Designing a minibinder for an Hpt domain

The surface covered by this binder was mostly helical, with exposed tryptophan, methionine, leucine and phenylalanine side chains, a turn containing glycine, and charged residues around the rim. It belonged to an Hpt domain-containing protein from Leptospiraceae, of which the sequence below may be a single domain.

Target: MNDPEDQAWLKDMIVSLLENMTVRMQNLTELVQSKEAKELQAELHQIKGVAANFGLAAMSKLVVEAEAKVKEGDIEGSVSLSIQVPPVWEETKKELQAKFK

Starting minibinder, 92 residues: NLIFERFKRLLHFIADEDDDEETKVILLSIILQALLNFAERNPPEDFTEDEVEDVLDIAVDIAKEIPGEEYEDMLDNKLDRFRRFIRFKFHR

Modelled complex:
Amino acid sequence: MNDPEDQAWLKDMIVSLLENMTVRMQNLTELVQSKEAKELQAELHQIKGVAANFGLAAMSKLVVEAEAKVKEGDIEGSVSLSIQVPPVWEETKKELQAKFK
Amino acid sequence: NLIFERFKRLLHFIADEDDDEETKVILLSIILQALLNFAERNPPEDFTEDEVEDVLDIAVDIAKEIPGEEYEDMLDNKLDRFRRFIRFKFHR
């Protein structure tokens, strides 16, 4: 691909995803500490939607199960899975950032 | 419409790169979302169903080459939603 406008366009789309996920990860990290069940459930639902929409399969696996746990009242089980989500995102982020540097 | 040529060039770029499956799925999903956003924001007089289908055909070919049931399910769902939207937009 030798069209610089195409590369800039793709990079902008990737940056938008990275920015949104930064917010999602910050919120999740706070909720893992606060353990507020309704808010944790809502944030997990948001992350699940993004993961499904952008094909983030490893993340989707975690958040689907984490959301199921909080829905059934297993807050500690949900938190145990939720703390694994930011490291999975960091690996994906590294791959995407290496692609468009 | 020149945007569809850009979509096709980006899809060919994704197909030619030596990226792992997760990266290819993410990049493919980004491009499909951008195409869907364009189709949602623009009236059916600005482009043709054939222009969209040409891009989707390339995307389907790329998706078929990505191994993994979880990726197949996610991409199939996204493509099915897109095709339903396009059918609705052009066949009212």

All structures and changes in binding described here were computed, not measured.

At the start, binder helix 1 lay against target Asp6, Trp9 and Leu10, and the following loop reached target Lys99. Helix 2 crossed target Met13, Ile14, Phe54 and Leu96, while helix 4 covered the turn around target Gly55. Each mutant was made from the running best and compared with it. Swapped residues are always the binder's.

1. Leu10Asp + Lys78Ile replaced a leucine resting against target Met1, Asp6, Trp9 and Leu10, and a lysine hydrogen-bonded to target Asn53. With these swaps, the running best was predicted to remain by far the better binder. Both new side chains only grazed the target. Aspartate probably suited a greasy patch beside an acidic residue poorly, although the lost hydrogen bond may also have mattered.

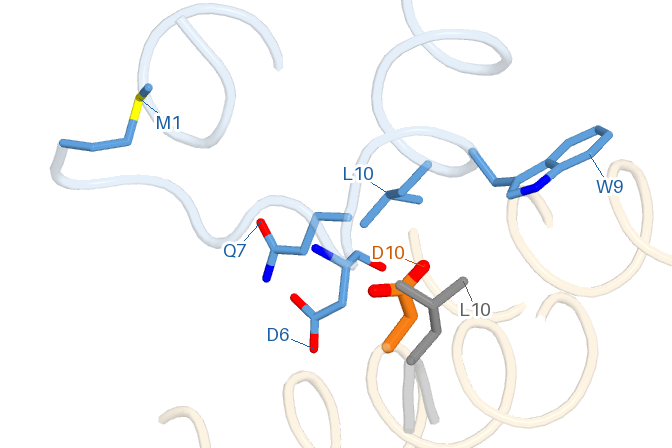
Leu10Asp beside target Asp6, Trp9 and Leu10, with the old side chain gray, the new one orange and target residues blue. Only one of the repeated predictions is pictured each time, with dashes for its possible hydrogen bonds; only those that persist from model to model count as bonds in the text.

2. Arg9Phe + Leu10Phe + Asp19Gly + Ala34Leu changed the same leucine, an arginine paired with target Asp3 and Asp6, an aspartate paired with target Lys99, and an alanine against target Trp9. Under these swaps, predicted affinity fell steeply. Both phenylalanines found contacts and Leu34 added target Met13, but Phe10 left target Trp9. The new packing apparently could not repay the lost salt bridges.

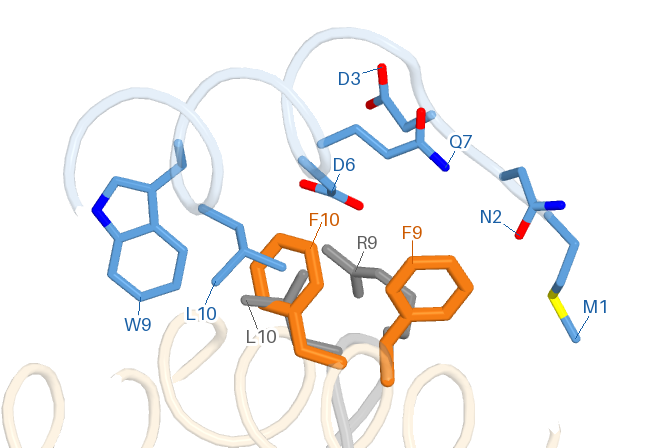
Leu10Phe + Arg9Phe near target Met1, Asp3, Asp6 and Trp9.

3. Phe13Lys + Glu17Gln + Ile26Val + Glu45Ser altered a ring touching target Met1, Leu10 and Lys99, a glutamate paired with that lysine, an isoleucine against target Leu56 and Leu96, and a residue without steady contact. Given these swaps, the binder was expected to bind worse. Lys13 lay against target Gln7, Gln17 kept only a hydrogen bond, and Val26 lost target Leu56. Weaker charge pairing and thinner packing may have shared the cost.

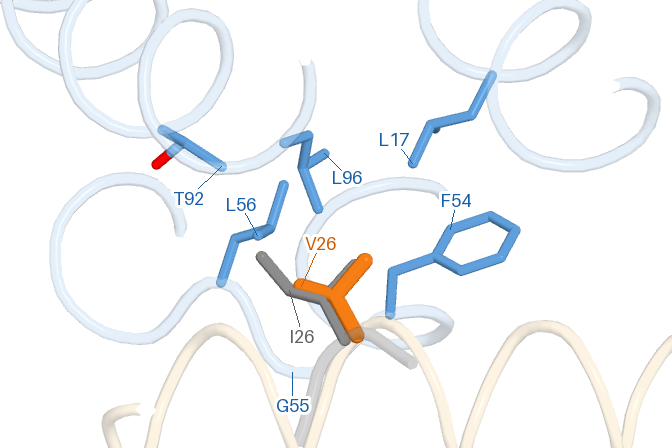
Ile26Val among target Phe54, Leu56 and Leu96.

4. Arg6Gln + Phe13Tyr replaced an arginine bridging to target Glu5 and Asp6 and added a hydroxyl to the ring against target Met1, Leu10 and Lys99. Once so changed, the binder was modelled as holding the target more loosely. Gln6 hydrogen-bonded to target Asp6, and Tyr13 to target Lys99 while leaving target Leu10. A neutral amide was plausibly a poor substitute for positive charge at this acidic edge.

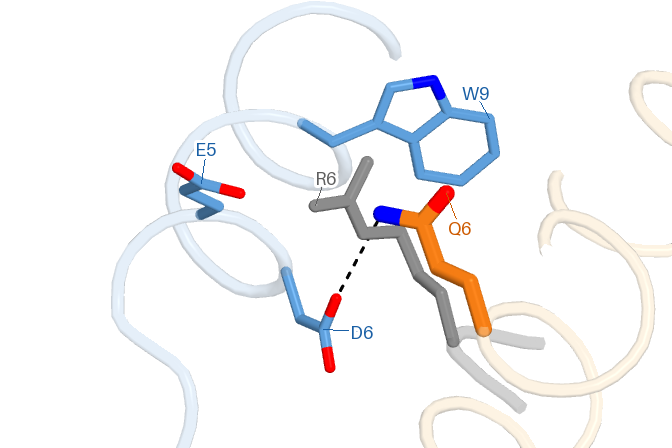
Arg6Gln beside target Glu5, Asp6 and Trp9.

5. Leu27Tyr + Lys78Gly exchanged a leucine against target Ile14 and Lys99, and the lysine bonded to target Asn53. The pair greatly weakened predicted binding. Tyr27 touched target Ile14 and Phe100, Gly78 made no lasting contact, and helix 1 lost some packing. The larger ring may have shifted the binder, and glycine may have loosened helix 4.

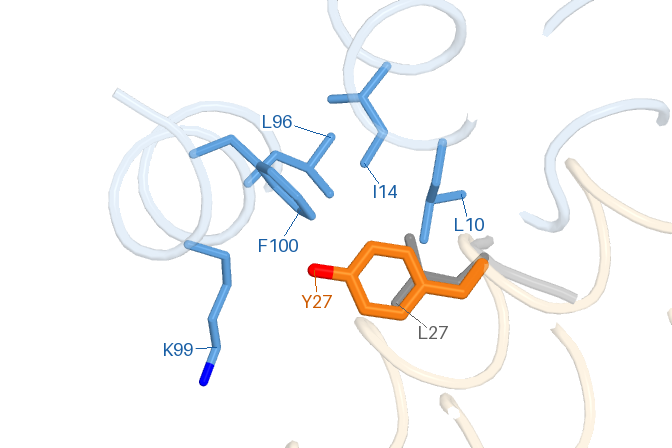
Leu27Tyr near target Ile14, Lys99 and Phe100.

6. Arg9Tyr + Leu27Phe put rings in place of the arginine paired with target Asp3 and Asp6 and the leucine against target Ile14 and Lys99. Computed binding deteriorated sharply. The binder could not be placed reliably on the target, so no contacts were available to explain the result.

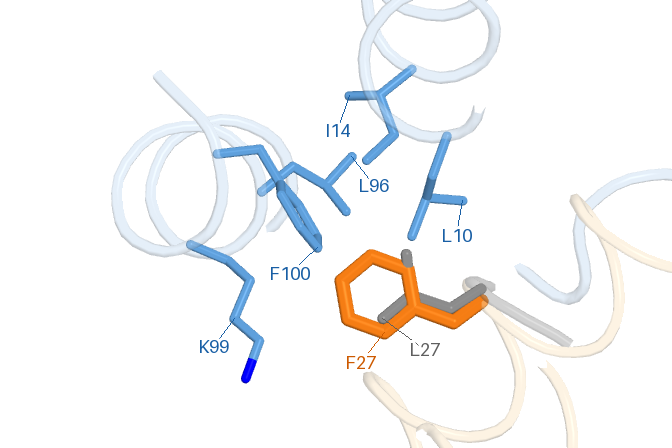
Leu27Phe with target Ile14, Leu96, Lys99 and Phe100.

7. Arg9Lys + Leu27Ala + Tyr71Lys + Met74Ile changed those same positions, a tyrosine on target Ala57, and a methionine across target Ala52, Gly55 and Ala57. The running best was predicted to outperform this mutant by a wide margin. Again the modelled complex was too uncertain to interpret, although alanine would be expected to fill less space than Leu27 had.

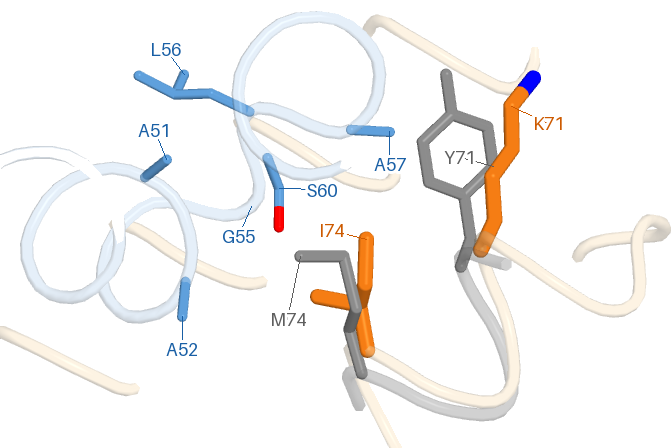
Met74Ile + Tyr71Lys with target Ala52, Gly55 and Ala57.

8. Phe7Val + Leu10Phe + Glu22Asn + Met74Tyr replaced helix 1 residues touching target Trp9, a glutamate bonded to target Thr92, and the methionine over the turn. Under this combination, predicted affinity dropped a long way. Val7 and Asn22 made only glancing contact, Phe10 kept the leucine's partners, and Tyr74 bonded to the backbone of target Ala52 and Gly55. Binder Leu27 and Ile30 both left target Ile14, suggesting that central packing had been disturbed.

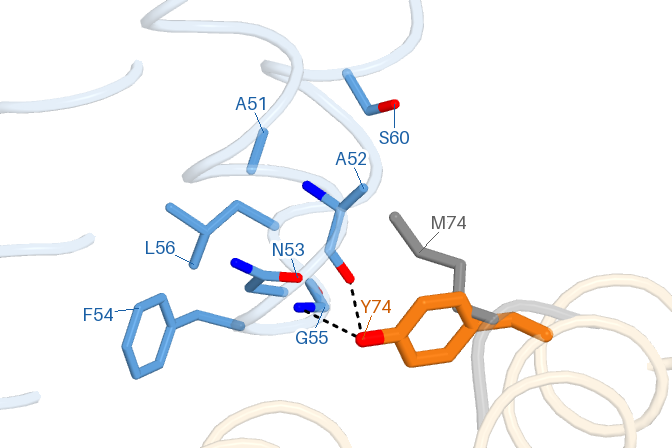
Met74Tyr over target Ala52, Asn53 and Gly55.

9. Phe13His + Ile30Thr placed more polar residues where phenylalanine had touched target Met1, Leu10 and Lys99, and isoleucine target Met13, Ile14 and Phe54. Given this pair, the binder was expected to bind about as before, and the starting design remained the running best. His13 moved to target Gln7, while Thr30 kept the isoleucine's partners. Threonine, likewise branched at its beta carbon, probably preserved enough of the shape.

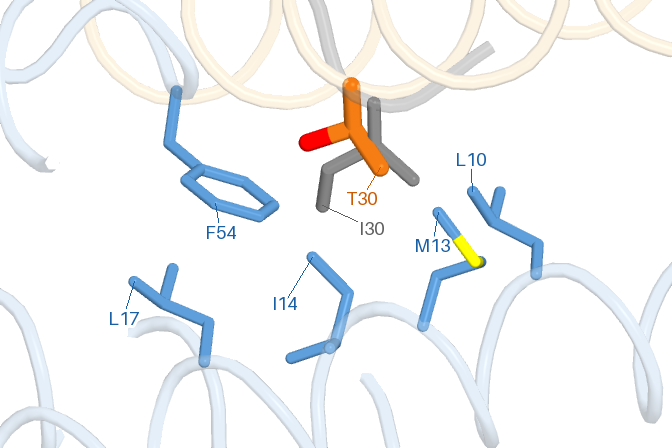
Ile30Thr against target Met13, Ile14 and Phe54.

10. Phe7Met + Asp20Ser replaced a ring on target Trp9 and an aspartate close to target Glu95. Once these swaps were made, the binder was predicted to bind more tightly, and this mutant became the running best. Met7 still lay on target Trp9, now joined by binder Ile3, and Ser20 hydrogen-bonded to target Glu95. Turning repulsion between like charges into a hydrogen bond was a likely benefit, but neither swap was tested alone. Binder Arg9 lost its bridge to target Asp3, which therefore seemed dispensable.

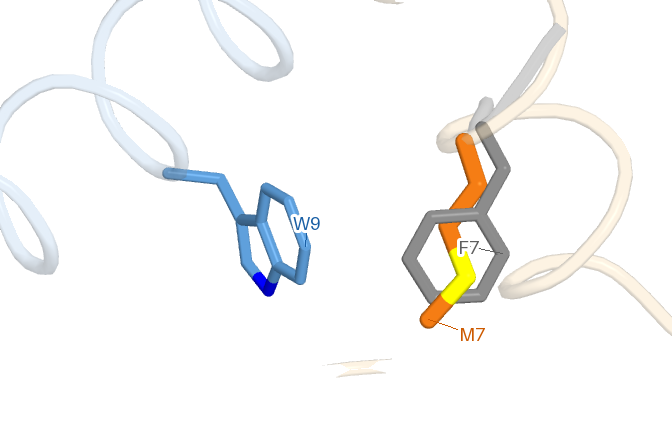
Phe7Met beside target Trp9.

11. Arg9Met + Leu10Phe + Phe13Tyr + Ile26Val altered the arginine paired with target Asp6, the leucine beside target Trp9, a ring now touching target Asn2, Gln7 and Lys99, and the isoleucine on target Leu56 and Leu96. The swaps severely weakened modelled binding. Met9 merely brushed target Asp6 and Phe10 left it, whereas Tyr13 bonded to target Lys99 and Val26 kept its partners. A poorer hold on the acidic edge probably contributed.

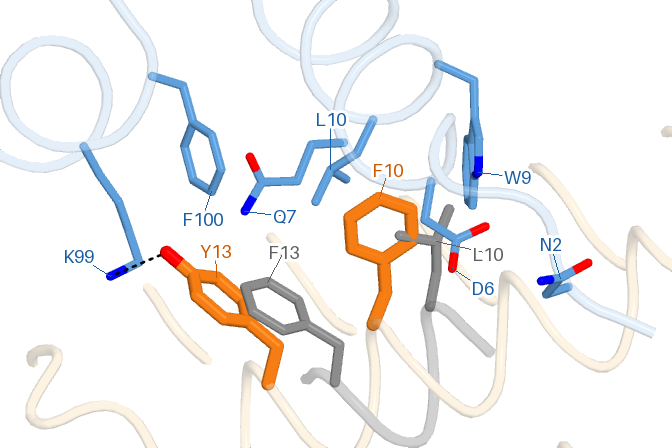
Leu10Phe + Phe13Tyr near target Asp6, Trp9, Leu10 and Lys99.

12. Ser20Thr + Ser29Val enlarged a serine bonded to target Glu95 and another resting on target Phe54. Predicted binding deteriorated after this change. Thr20 kept the hydrogen bond and Val29 added target Gly55, while binder Met74 lost target Ala52. The contacts offered no clear explanation, though valine may have crowded the turn or suited the helix poorly.

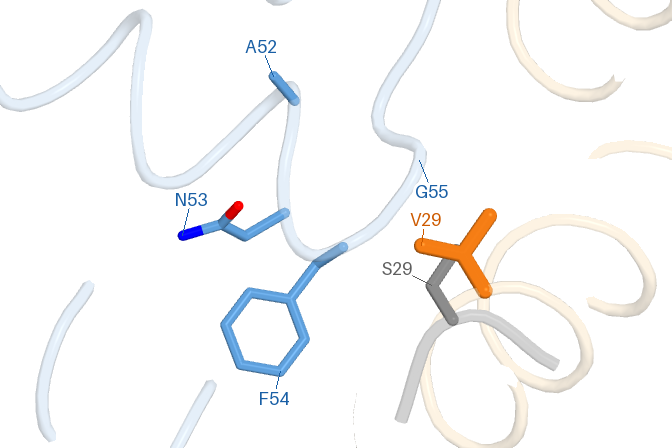
Ser29Val beside target Phe54 and Gly55.

13. Ile26Val + Ala34Gly + Leu75Ile + Arg87Lys trimmed the isoleucine on target Leu56 and Leu96 and the alanine on target Trp9 and Met13; the other positions had no steady contact. The running best was predicted to stay the better binder. Val26 retained only target Leu96, and Gly34 scarcely reached the alanine's partners. Losing that methyl group could have cost both packing and helix stability.

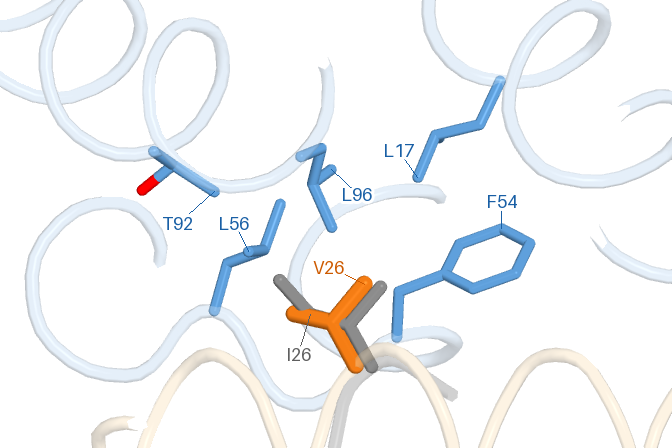
Ile26Val near target Leu17, Leu56 and Leu96.

14. Leu27Gln + Ile31Arg replaced a leucine against target Ile14, Lys99 and Phe100, and an isoleucine on target Trp9. Under these swaps, computed affinity went far down. Gln27 kept only target Phe100, and Arg31 lay against target Leu10. Polar and charged groups shed water at a price, which this hydrophobic patch probably could not repay.

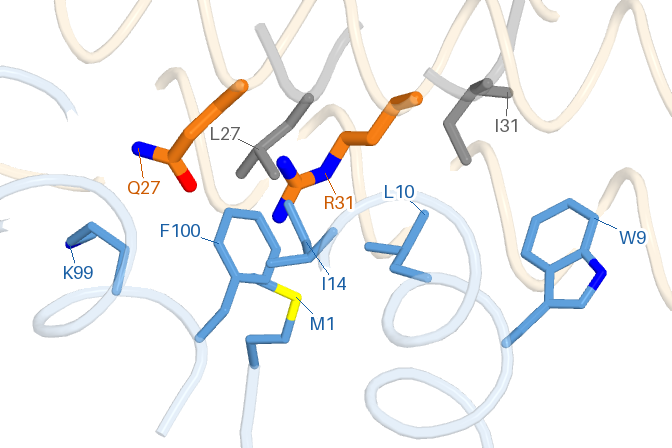
Leu27Gln + Ile31Arg with target Trp9, Leu10, Ile14 and Phe100.

15. Arg9Pro + Ile31Asn changed the arginine paired with target Asp6 and the isoleucine on target Trp9. Given these swaps, the binder was expected to bind much worse. Both new residues made only faint contact, and binder Leu10 parted from target Leu10. Proline lacks a backbone amide hydrogen, so it may have distorted helix 1 as well as removing the salt bridge, while asparagine offered little nonpolar surface.

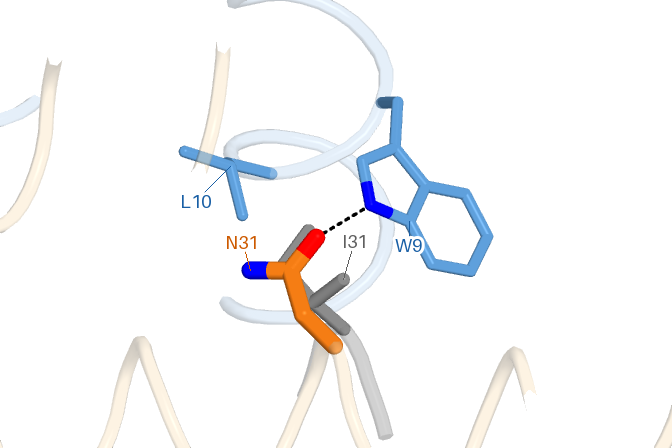
Ile31Asn beside target Trp9 and Leu10.

16. Ile3Met + Phe13Ile + Ile30Thr + Lys78Asn changed residues that touched, respectively, target Trp9; Asn2, Gln7 and Lys99; Met13, Ile14 and Phe54; and Asn53. Once it carried these swaps, the binder was modelled as binding more tightly, and it became the running best. Met3 stayed on target Trp9, Ile13 met target Met1, and Thr30 kept target Met13 and Ile14. Asn78 bonded to the backbone of target Ala52 and Asn53, and binder Arg81 also bonded to target Asn53. This network was a plausible source of the gain, although no swap was isolated.

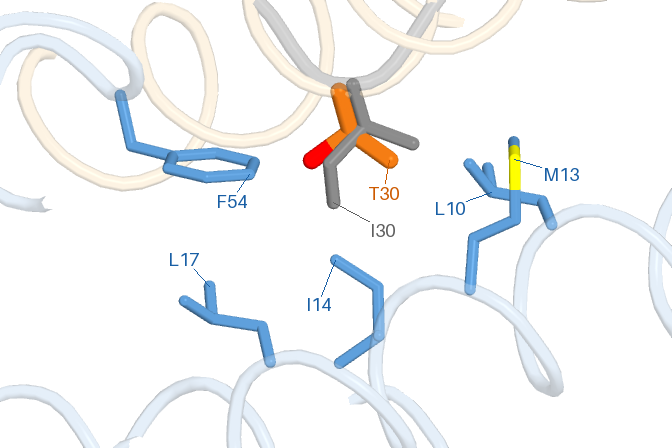
Ile30Thr among target Met13, Ile14, Leu17 and Phe54.

17. Glu22Gln + Ile26Val neutralized a glutamate bonded to target Thr92 near target Glu95, and shortened the isoleucine on target Leu56 and Leu96. The pair had no appreciable effect on predicted binding and was not kept. Gln22 bonded to the backbone of target Gly55 and touched target Leu56, which Val26 had left. These contacts and the relief of repulsion may have offset the smaller side chain.

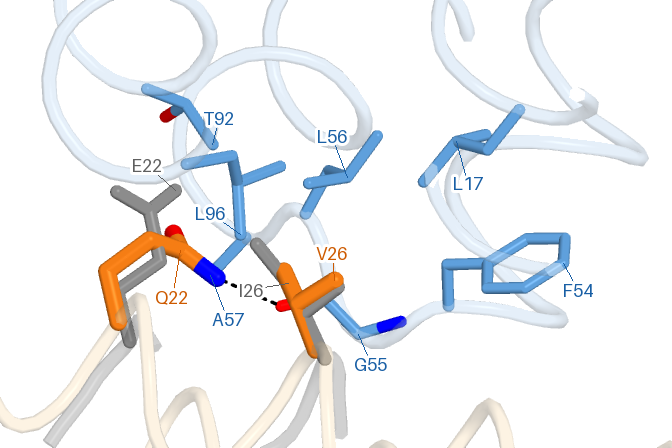
Ile26Val + Glu22Gln near target Gly55, Leu56, Thr92 and Leu96.

18. Val25Ala + Ile26Val shortened a valine on target Gly55 and the same isoleucine on target Leu56 and Leu96. Modelled binding deteriorated afterwards. Ala25 only skimmed target Phe54 and Gly55, while Val26 still reached both leucines. Trimming adjacent side chains probably left helix 2 fitting less snugly.

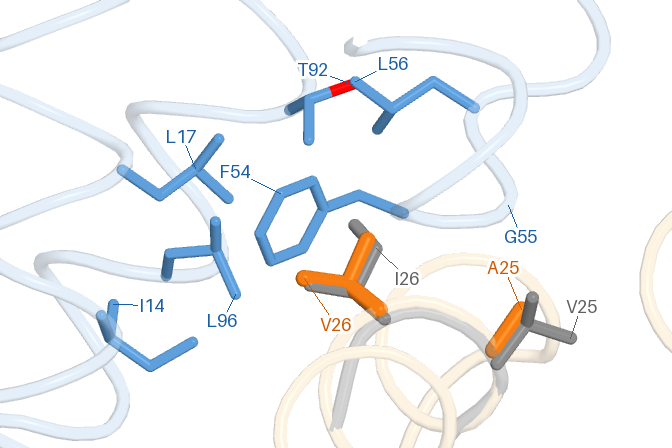
Ile26Val + Val25Ala with target Phe54, Gly55, Leu56 and Leu96.

The best design overall was mutant 16, which carried Ile3Met + Phe7Met + Phe13Ile + Asp20Ser + Ile30Thr + Lys78Asn. It was predicted to bind far better than the starting design, and its interface was modelled with confidence.

Final sequence: NLMFERMKRLLHIIADEDDSEETKVILLSTILQALLNFAERNPPEDFTEDEVEDVLDIAVDIAKEIPGEEYEDMLDNNLDRFRRFIRFKFHR

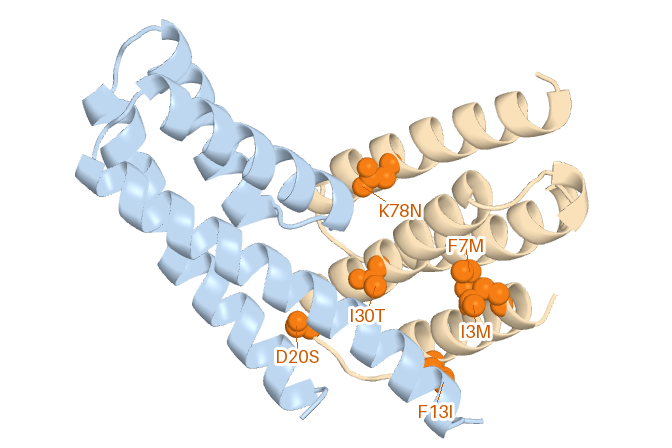
The final complex, with the target pale blue, the binder pale orange and side chains that differ from the start as orange spheres.

Because every mutant combined swaps, the preferences of single positions remained inferences. At the centre, the predictions favored medium-sized aliphatic side chains: binder Leu10 against target Trp9 and Leu10, Ile26 against target Leu56 and Leu96, and Leu27 against target Ile14 and Phe100. Methionines at binder positions 3 and 7 and alanine at 34 suited target Trp9. Threonine was accommodated at 30, and position 13 did not need a ring.

Around the rim, the predictions favored complementary polar groups: binder Arg6 and Arg9 facing target Asp6, Glu17 and Asp19 facing target Lys99, and a neutral Ser20 beside target Glu95. At the target's turn, they favored packing from binder Val25 and Met74, with hydrogen bonds from Asn78 and Arg81. They went against designs that removed those salt bridges, replaced binder Leu10 or Leu27 with aromatic or polar residues, made position 31 polar, trimmed positions 25 and 26 together, or put glycine or proline into the contacting helices.